The starting design is an 82-residue helical minibinder that lays its second and third helices against an antirestriction protein from Enterobacterales.

Target: MTDIININDDNQRPLQAGEDGSEPALTATPVPDEQRVEFWPQHFGNIPQWITLEPQIFAWMDRFCADYSGGIWNFYTLSNGGAFMVPETDNDAFWSLFNAMNGNAADMSAEAAGIAVCLVAYSHHACRTECDTMTEHYWRLRDYALNHAECSAIMRIID

Starting design: SRELEEAHRRAAVAVADIARRNREGDPGNAPTEEDAFAVLTEVYKVIRQMKEEGVSDKELKKQLVKMRNEAYAVLNAVYLAQ

In silico complex, binder last:
Amino acid sequence: MTDIININDDNQRPLQAGEDGSEPALTATPVPDEQRVEFWPQHFGNIPQWITLEPQIFAWMDRFCADYSGGIWNFYTLSNGGAFMVPETDNDAFWSLFNAMNGNAADMSAEAAGIAVCLVAYSHHACRTECDTMTEHYWRLRDYALNHAECSAIMRIID
Amino acid sequence: SRELEEAHRRAAVAVADIARRNREGDPGNAPTEEDAFAVLTEVYKVIRQMKEEGVSDKELKKQLVKMRNEAYAVLNAVYLAQ
């Protein structure tokens, strides 16, 4: 798998509170519609070129999913301080993703697809900007992904 | 509704304005990052109004995606000029 950040070793970052099994579960909370306009500047505003993150995520979704034809995405915050977005779907359909760079395919929910493409976009942007805040967003979302019911599918795509 | 139609019109006018300014190429009137963000804000206000009114109109959603994409195209042009 091509990975802009060298993250092949999950033990590279310091242990966070609760990693030894006494932690509360990570939760994702939808951002209310009246707060959409503030999502990017609030969570990403101190990252160089942060305004390009959303189009980069859309472009990765286009690359990974032949059936994706655009659409509205919804924003989420994580209890560990992370943030990400998820494509809106009318029917809980699973998305078929394929990463040509590593040859892996996986079917997943809209939430898992959003996590996967955000992780890829965050990793690439962090490498390009060498920004610690972008790298931390990557790790916070990755922690959520590792505890997600669809972890195996997500990791196949981003690997 | 009248509120949704006005929000949609404001977003459409804002998108058309920054697209025109970008196309004209006048350095004294070129769109900035802030201009494109303000346009995206207007597009998101339409999305908020749709949800407040319970509207699920596929054609309107398609138009909003187009507006968003035009705003991002202007942003990309801004970054390439830097």

The binder's helix 2 runs along target Asp33, Glu34, Arg36 and Val37, while helix 3 covers target Ile51, Glu54 and Phe58 and reaches the loop carrying Gly71 and Ile72. All structures and binding effects here are computed rather than measured. Each design is made from, and compared with, the best so far, called the incumbent.

Tyr72Gln replaces a helix 3 tyrosine that hydrogen-bonds to target Glu54 and rests against Pro55 and Phe58. With this mutation, affinity will probably increase greatly, and the design becomes the incumbent. Gln72 only grazes target Ile51 and Glu54, so the contacts do not explain the gain.

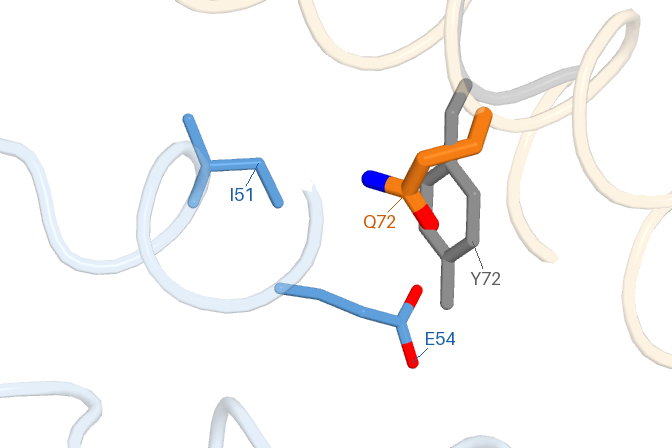
Tyr72Gln near target Ile51 and Glu54, with the old binder overlaid on the new pose (old side chain gray, new orange, target residues blue). Throughout, dashed lines are the polar contacts of just the one model drawn; the description keeps to bonds found in a majority of the models.

Ser56Lys/Gln72Arg changes that lightly engaged glutamine and a loop serine with no lasting target contact. Predicted binding after these mutations is weaker. Lys56 stays clear of the target, and Arg72 forms a salt bridge with target Glu54, a seemingly favorable pairing that leaves the loss unexplained.

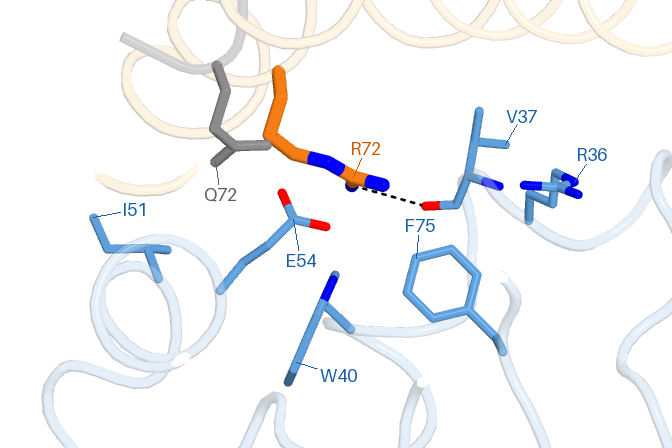
Gln72Arg among target Arg36, Val37, Trp40 and Glu54.

Ser56Lys alone changes just the free loop serine. The predicted outcome is essentially no change in affinity, and the incumbent stays. Lys56 again finds no partner, though target Glu88 trades binder Lys51 for Lys61. This points to Arg72 as the cause of the previous loss.

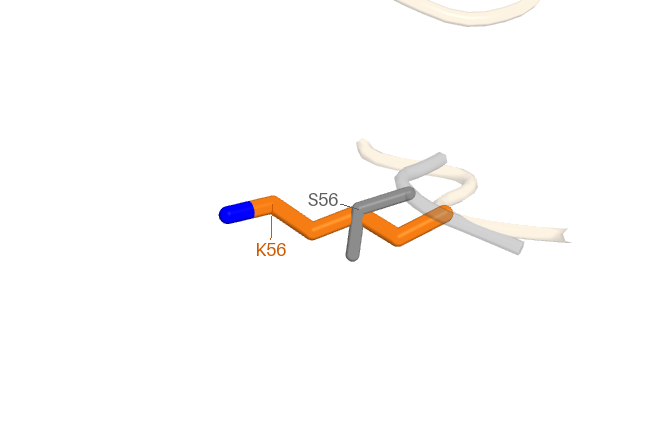
Ser56Lys, with no target residue close enough to draw.

Tyr44Phe/Ile47Val trims two helix 2 residues: Tyr44 lies against target Arg36 and Val37, and Ile47 against target Ile72. With both trimmed, affinity will probably fall sharply. The binder cannot be placed reliably, so its new contacts are unknown. Only a hydroxyl and a methyl group are removed, which suggests a demanding fit at one or both sites.

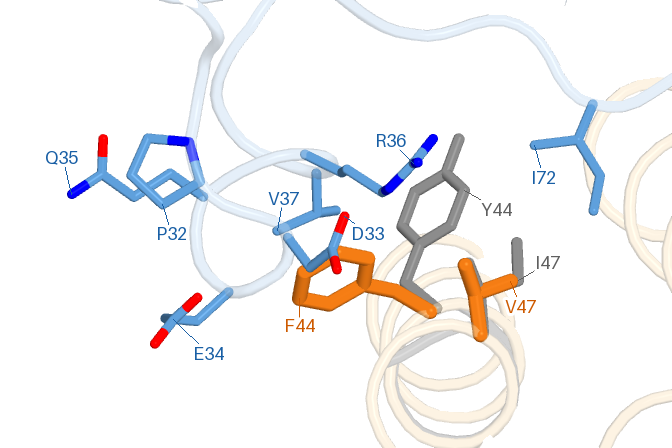
Tyr44Phe/Ile47Val overlaid on the incumbent's pose, near target Arg36, Val37 and Ile72.

Ile47Glu/Tyr79Met alters the same isoleucine and a helix 3 tyrosine that hydrogen-bonds to target Trp50 and leans on Trp50 and Ile51. Modelled binding after this pair is much weaker, with no dependable placement. A carboxylate may suit the nonpolar target Ile72 poorly, and methionine lacks the tyrosine's ring and hydroxyl.

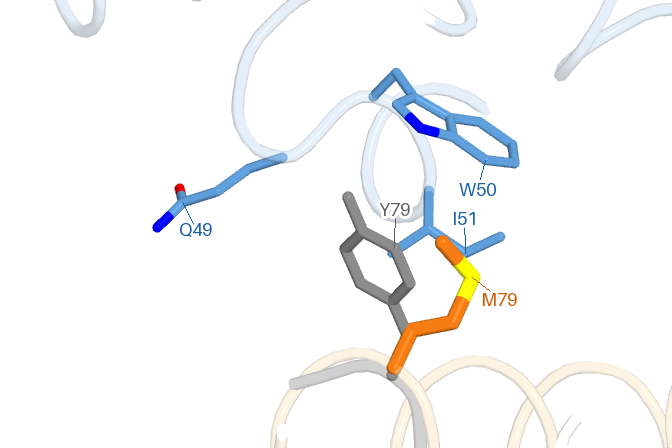
Tyr79Met overlaid on the incumbent's pose, beside target Gln49, Trp50 and Ile51.

Tyr44Asp/Ile47Asp puts aspartates in place of the side chains covering target Arg36, Val37 and Ile72. The prediction is a large loss of affinity, and the bound arrangement is uncertain. Short, charged groups probably cannot cover this nonpolar surface, even with a target arginine nearby.

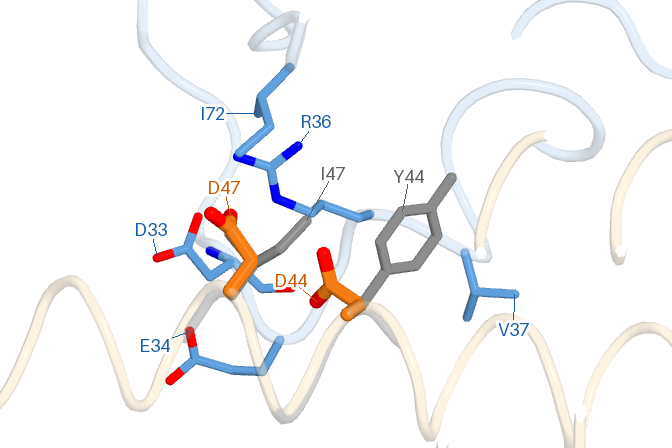
Tyr44Asp/Ile47Asp overlaid on the incumbent's pose, near target Asp33, Arg36, Val37 and Ile72.

Leu40Val/Tyr79His changes a helix 2 leucine that brushes target Val37, along with the tyrosine on target Trp50 and Ile51. Given these mutations, affinity is expected to drop steeply. No trustworthy pose emerges. Both replacements are smaller and may fall short of their partners, but their effects cannot be separated.

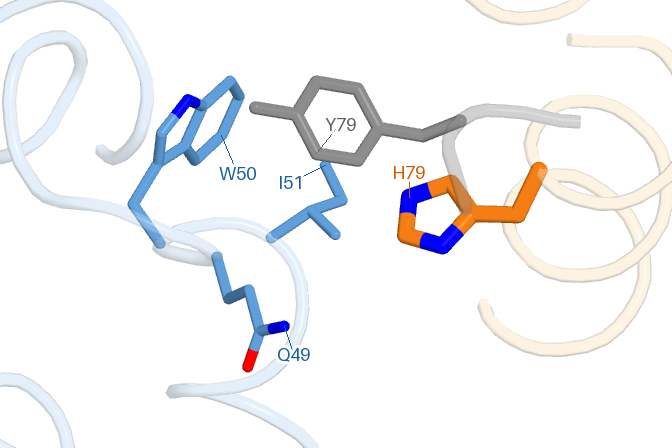
Tyr79His overlaid on the incumbent's pose, beside target Gln49, Trp50 and Ile51.

Ile47Pro/Leu75Ile replaces the residues resting on target Ile72 and Ile51, respectively. Computed binding afterwards is far weaker. The binder sits differently, with Pro47 skimming target Val37 and Ile75 meeting Thr52, Pro55 and Gln56. Proline lacks a backbone hydrogen-bond donor and may distort helix 2, though Ile75 could also contribute.

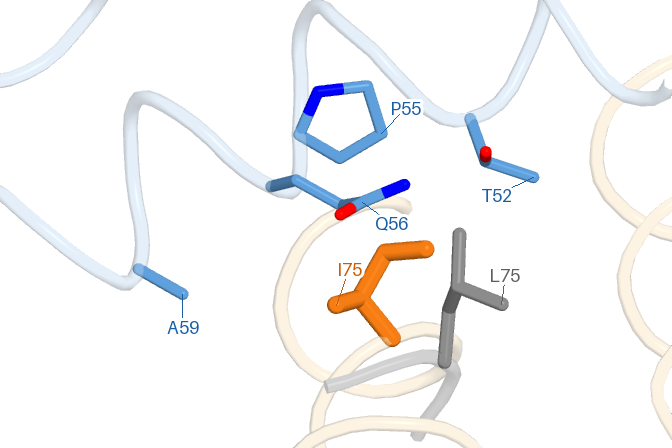
Leu75Ile near target Thr52, Pro55 and Gln56, with the old binder overlaid on the new pose.

Phe37Lys/Gln72Arg replaces a helix 2 phenylalanine lying on target Val37 and the glutamine near target Ile51 and Glu54. The predicted outcome is a large gain of affinity, and both mutations carry into the new incumbent. Lys37 keeps the Val37 contact and adds a salt bridge to target Glu38, while Arg72 hydrogen-bonds to the backbone of target Arg36 and Val37. The pose shifts: binder Leu40 settles on Val37, Arg48 pairs with target Asp33, and Arg68 leaves target Phe58 and Gly71 for Glu54. Lysine plausibly fits because it offers a nonpolar stem to the valine and a positive tip to the glutamate.

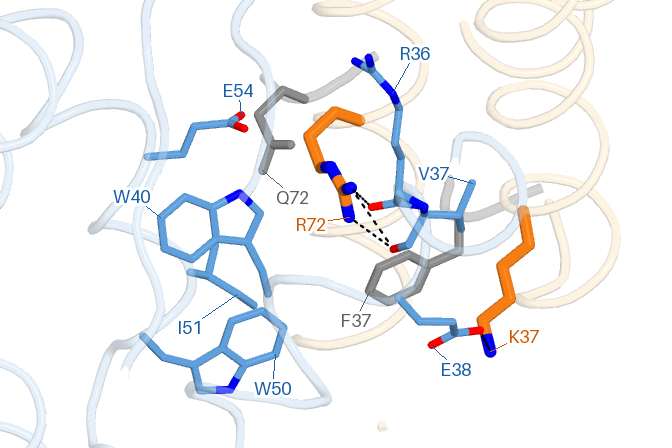
Phe37Lys/Gln72Arg with target Arg36, Val37, Glu38 and Glu54.

Arg20Glu/Arg72Gln reverses a helix 1 charge that has no steady target partner and removes the arginine holding the target backbone. With this pair, affinity will probably stay about the same, so the incumbent stands. Gln72 makes only glancing contact with target Glu54, while binder Arg68 and Tyr79 pick up target Ile72 and Ile51, respectively. Arg72 thus looks dispensable, leaving Lys37 the likelier source of the preceding gain.

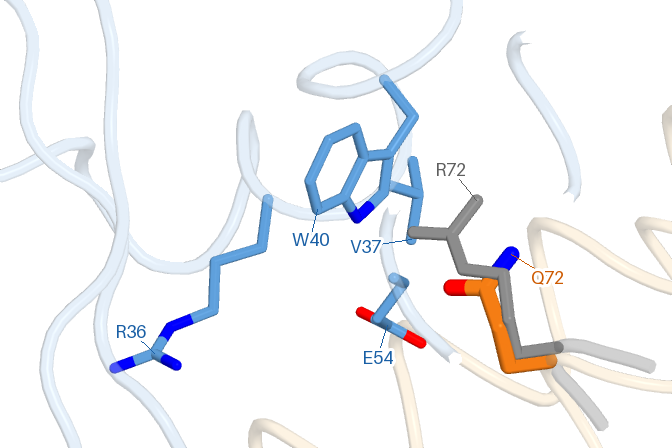
Arg72Gln near target Arg36, Val37, Trp40 and Glu54.

Tyr44Val/Leu75Met changes the tyrosine on target Arg36 and Val37 and a leucine that now just reaches Val37. Predicted binding after these mutations is much weaker, and the binder's position is unresolved. Valine probably cannot span the surface the ring covers, although Met75 may share the blame.

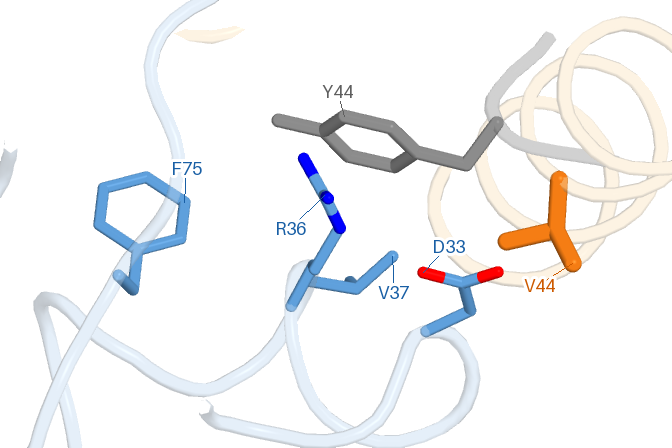
Tyr44Val overlaid on the incumbent's pose, near target Asp33, Arg36 and Val37.

Tyr79Met alone replaces a ring that now sits against target Pro41 and Trp50. The prediction is a loss of affinity. Met79 touches the same residues, so the difference may lie in how well a flat ring, compared with a flexible chain, fits against proline and tryptophan.

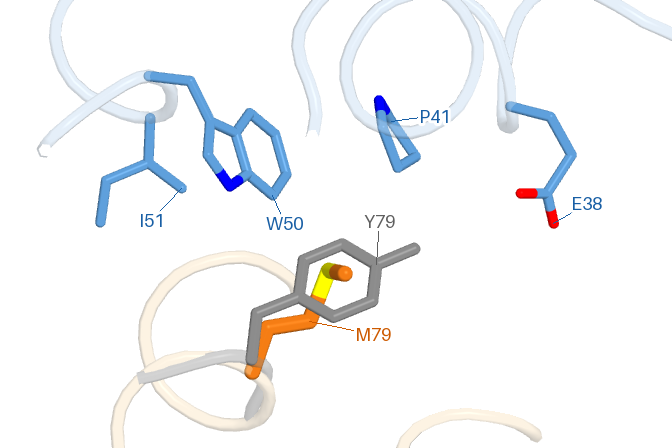
Tyr79Met beside target Pro41 and Trp50.

Lys61Asn removes a helix 3 lysine that forms a salt bridge with target Asp90. With this mutation, affinity will probably decrease greatly. Asn61 scarcely reaches target Ser69, Gly70 and Gly71. The pose shifts, binder Lys51 takes over Asp90, and Arg68 loses target Glu54. The long, positive lysine seems to keep the helices aligned on the target.

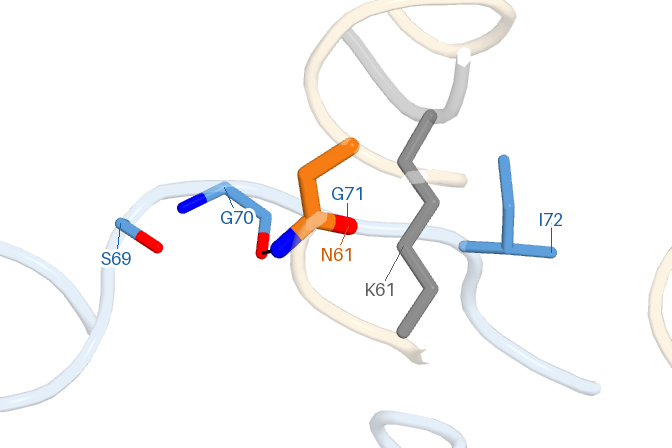
Lys61Asn near target Ser69, Gly70 and Gly71, with the old binder overlaid on the new pose.

Arg48Tyr replaces the helix 2 arginine that lies against target Asp33 and pairs with its charge. Modelled binding after the swap is far weaker, with no reliable pose. A bulky, neutral ring cannot form that salt bridge, which likely matters on this acidic stretch.

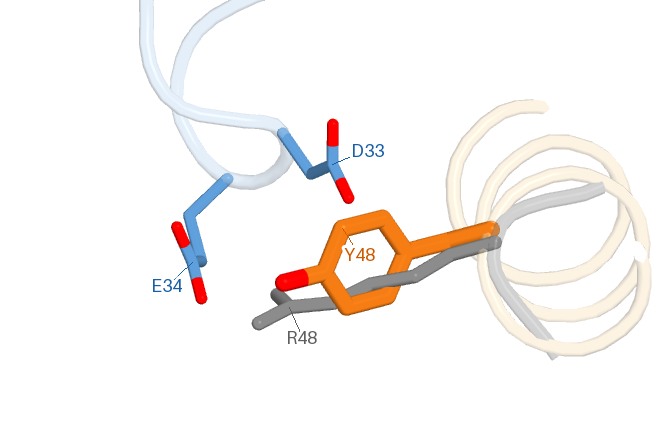
Arg48Tyr overlaid on the incumbent's pose, beside target Asp33 and Glu34.

Arg68His/Arg72Gln removes the arginines engaging target Glu54 and the backbone of Arg36 and Val37. The predicted outcome is lower affinity. In a shifted pose, His68 rests on target Ile72 and Gln72 only brushes Glu54. Since Arg72Gln is tolerated alongside Arg20Glu, the lost Arg68 salt bridge is the likelier cause.

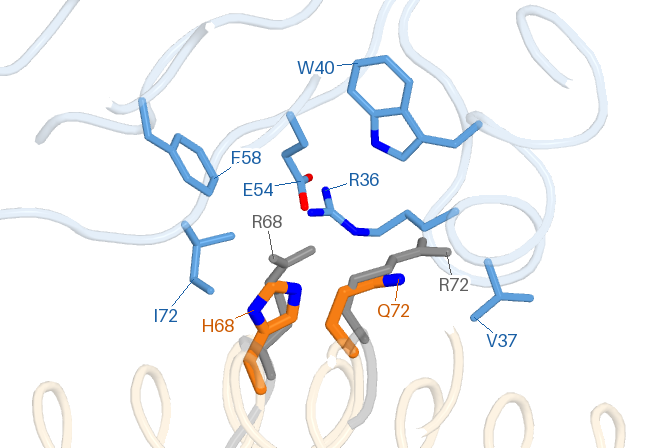
Arg68His/Arg72Gln with target Arg36, Val37, Glu54 and Ile72.

The best design overall is Phe37Lys/Tyr72Arg relative to the start, and it is predicted to bind far more strongly, with a confidently modelled interface.

Final design: SRELEEAHRRAAVAVADIARRNREGDPGNAPTEEDAKAVLTEVYKVIRQMKEEGVSDKELKKQLVKMRNEARAVLNAVYLAQ

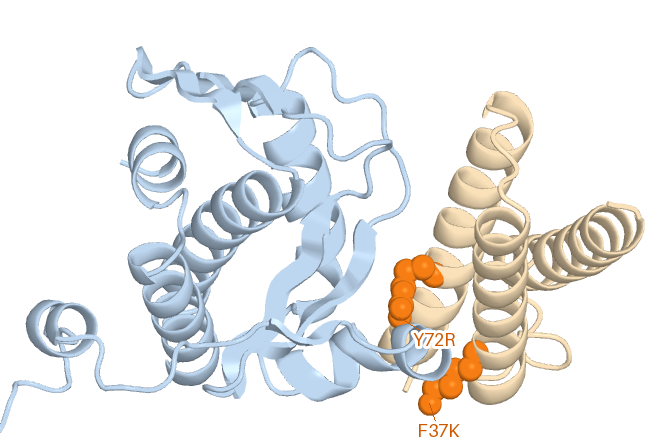
The final complex, target pale blue and binder pale orange, with the side chains that differ from the start as orange spheres.

The predictions favor a binder that meets this target's acidic residues with long, positive side chains: Lys37 for Glu38, Arg48 for Asp33, Lys61 for Asp90 and Arg68 for Glu54. They also favor aromatic and aliphatic cover, with Tyr44 on target Arg36 and Val37, Tyr79 on Pro41 and Trp50, Leu40 on Val37 and Ile47 on Ile72, although of these only Tyr79 is mutated alone. Binder position 72 does better with glutamine than tyrosine, and accepts arginine when Lys37 is present. Positions 20 and 56 appear tolerant. The changes to avoid are neutralizing the salt-bridging residues, shrinking Tyr44 or Tyr79, and probably placing an acid or proline at position 47.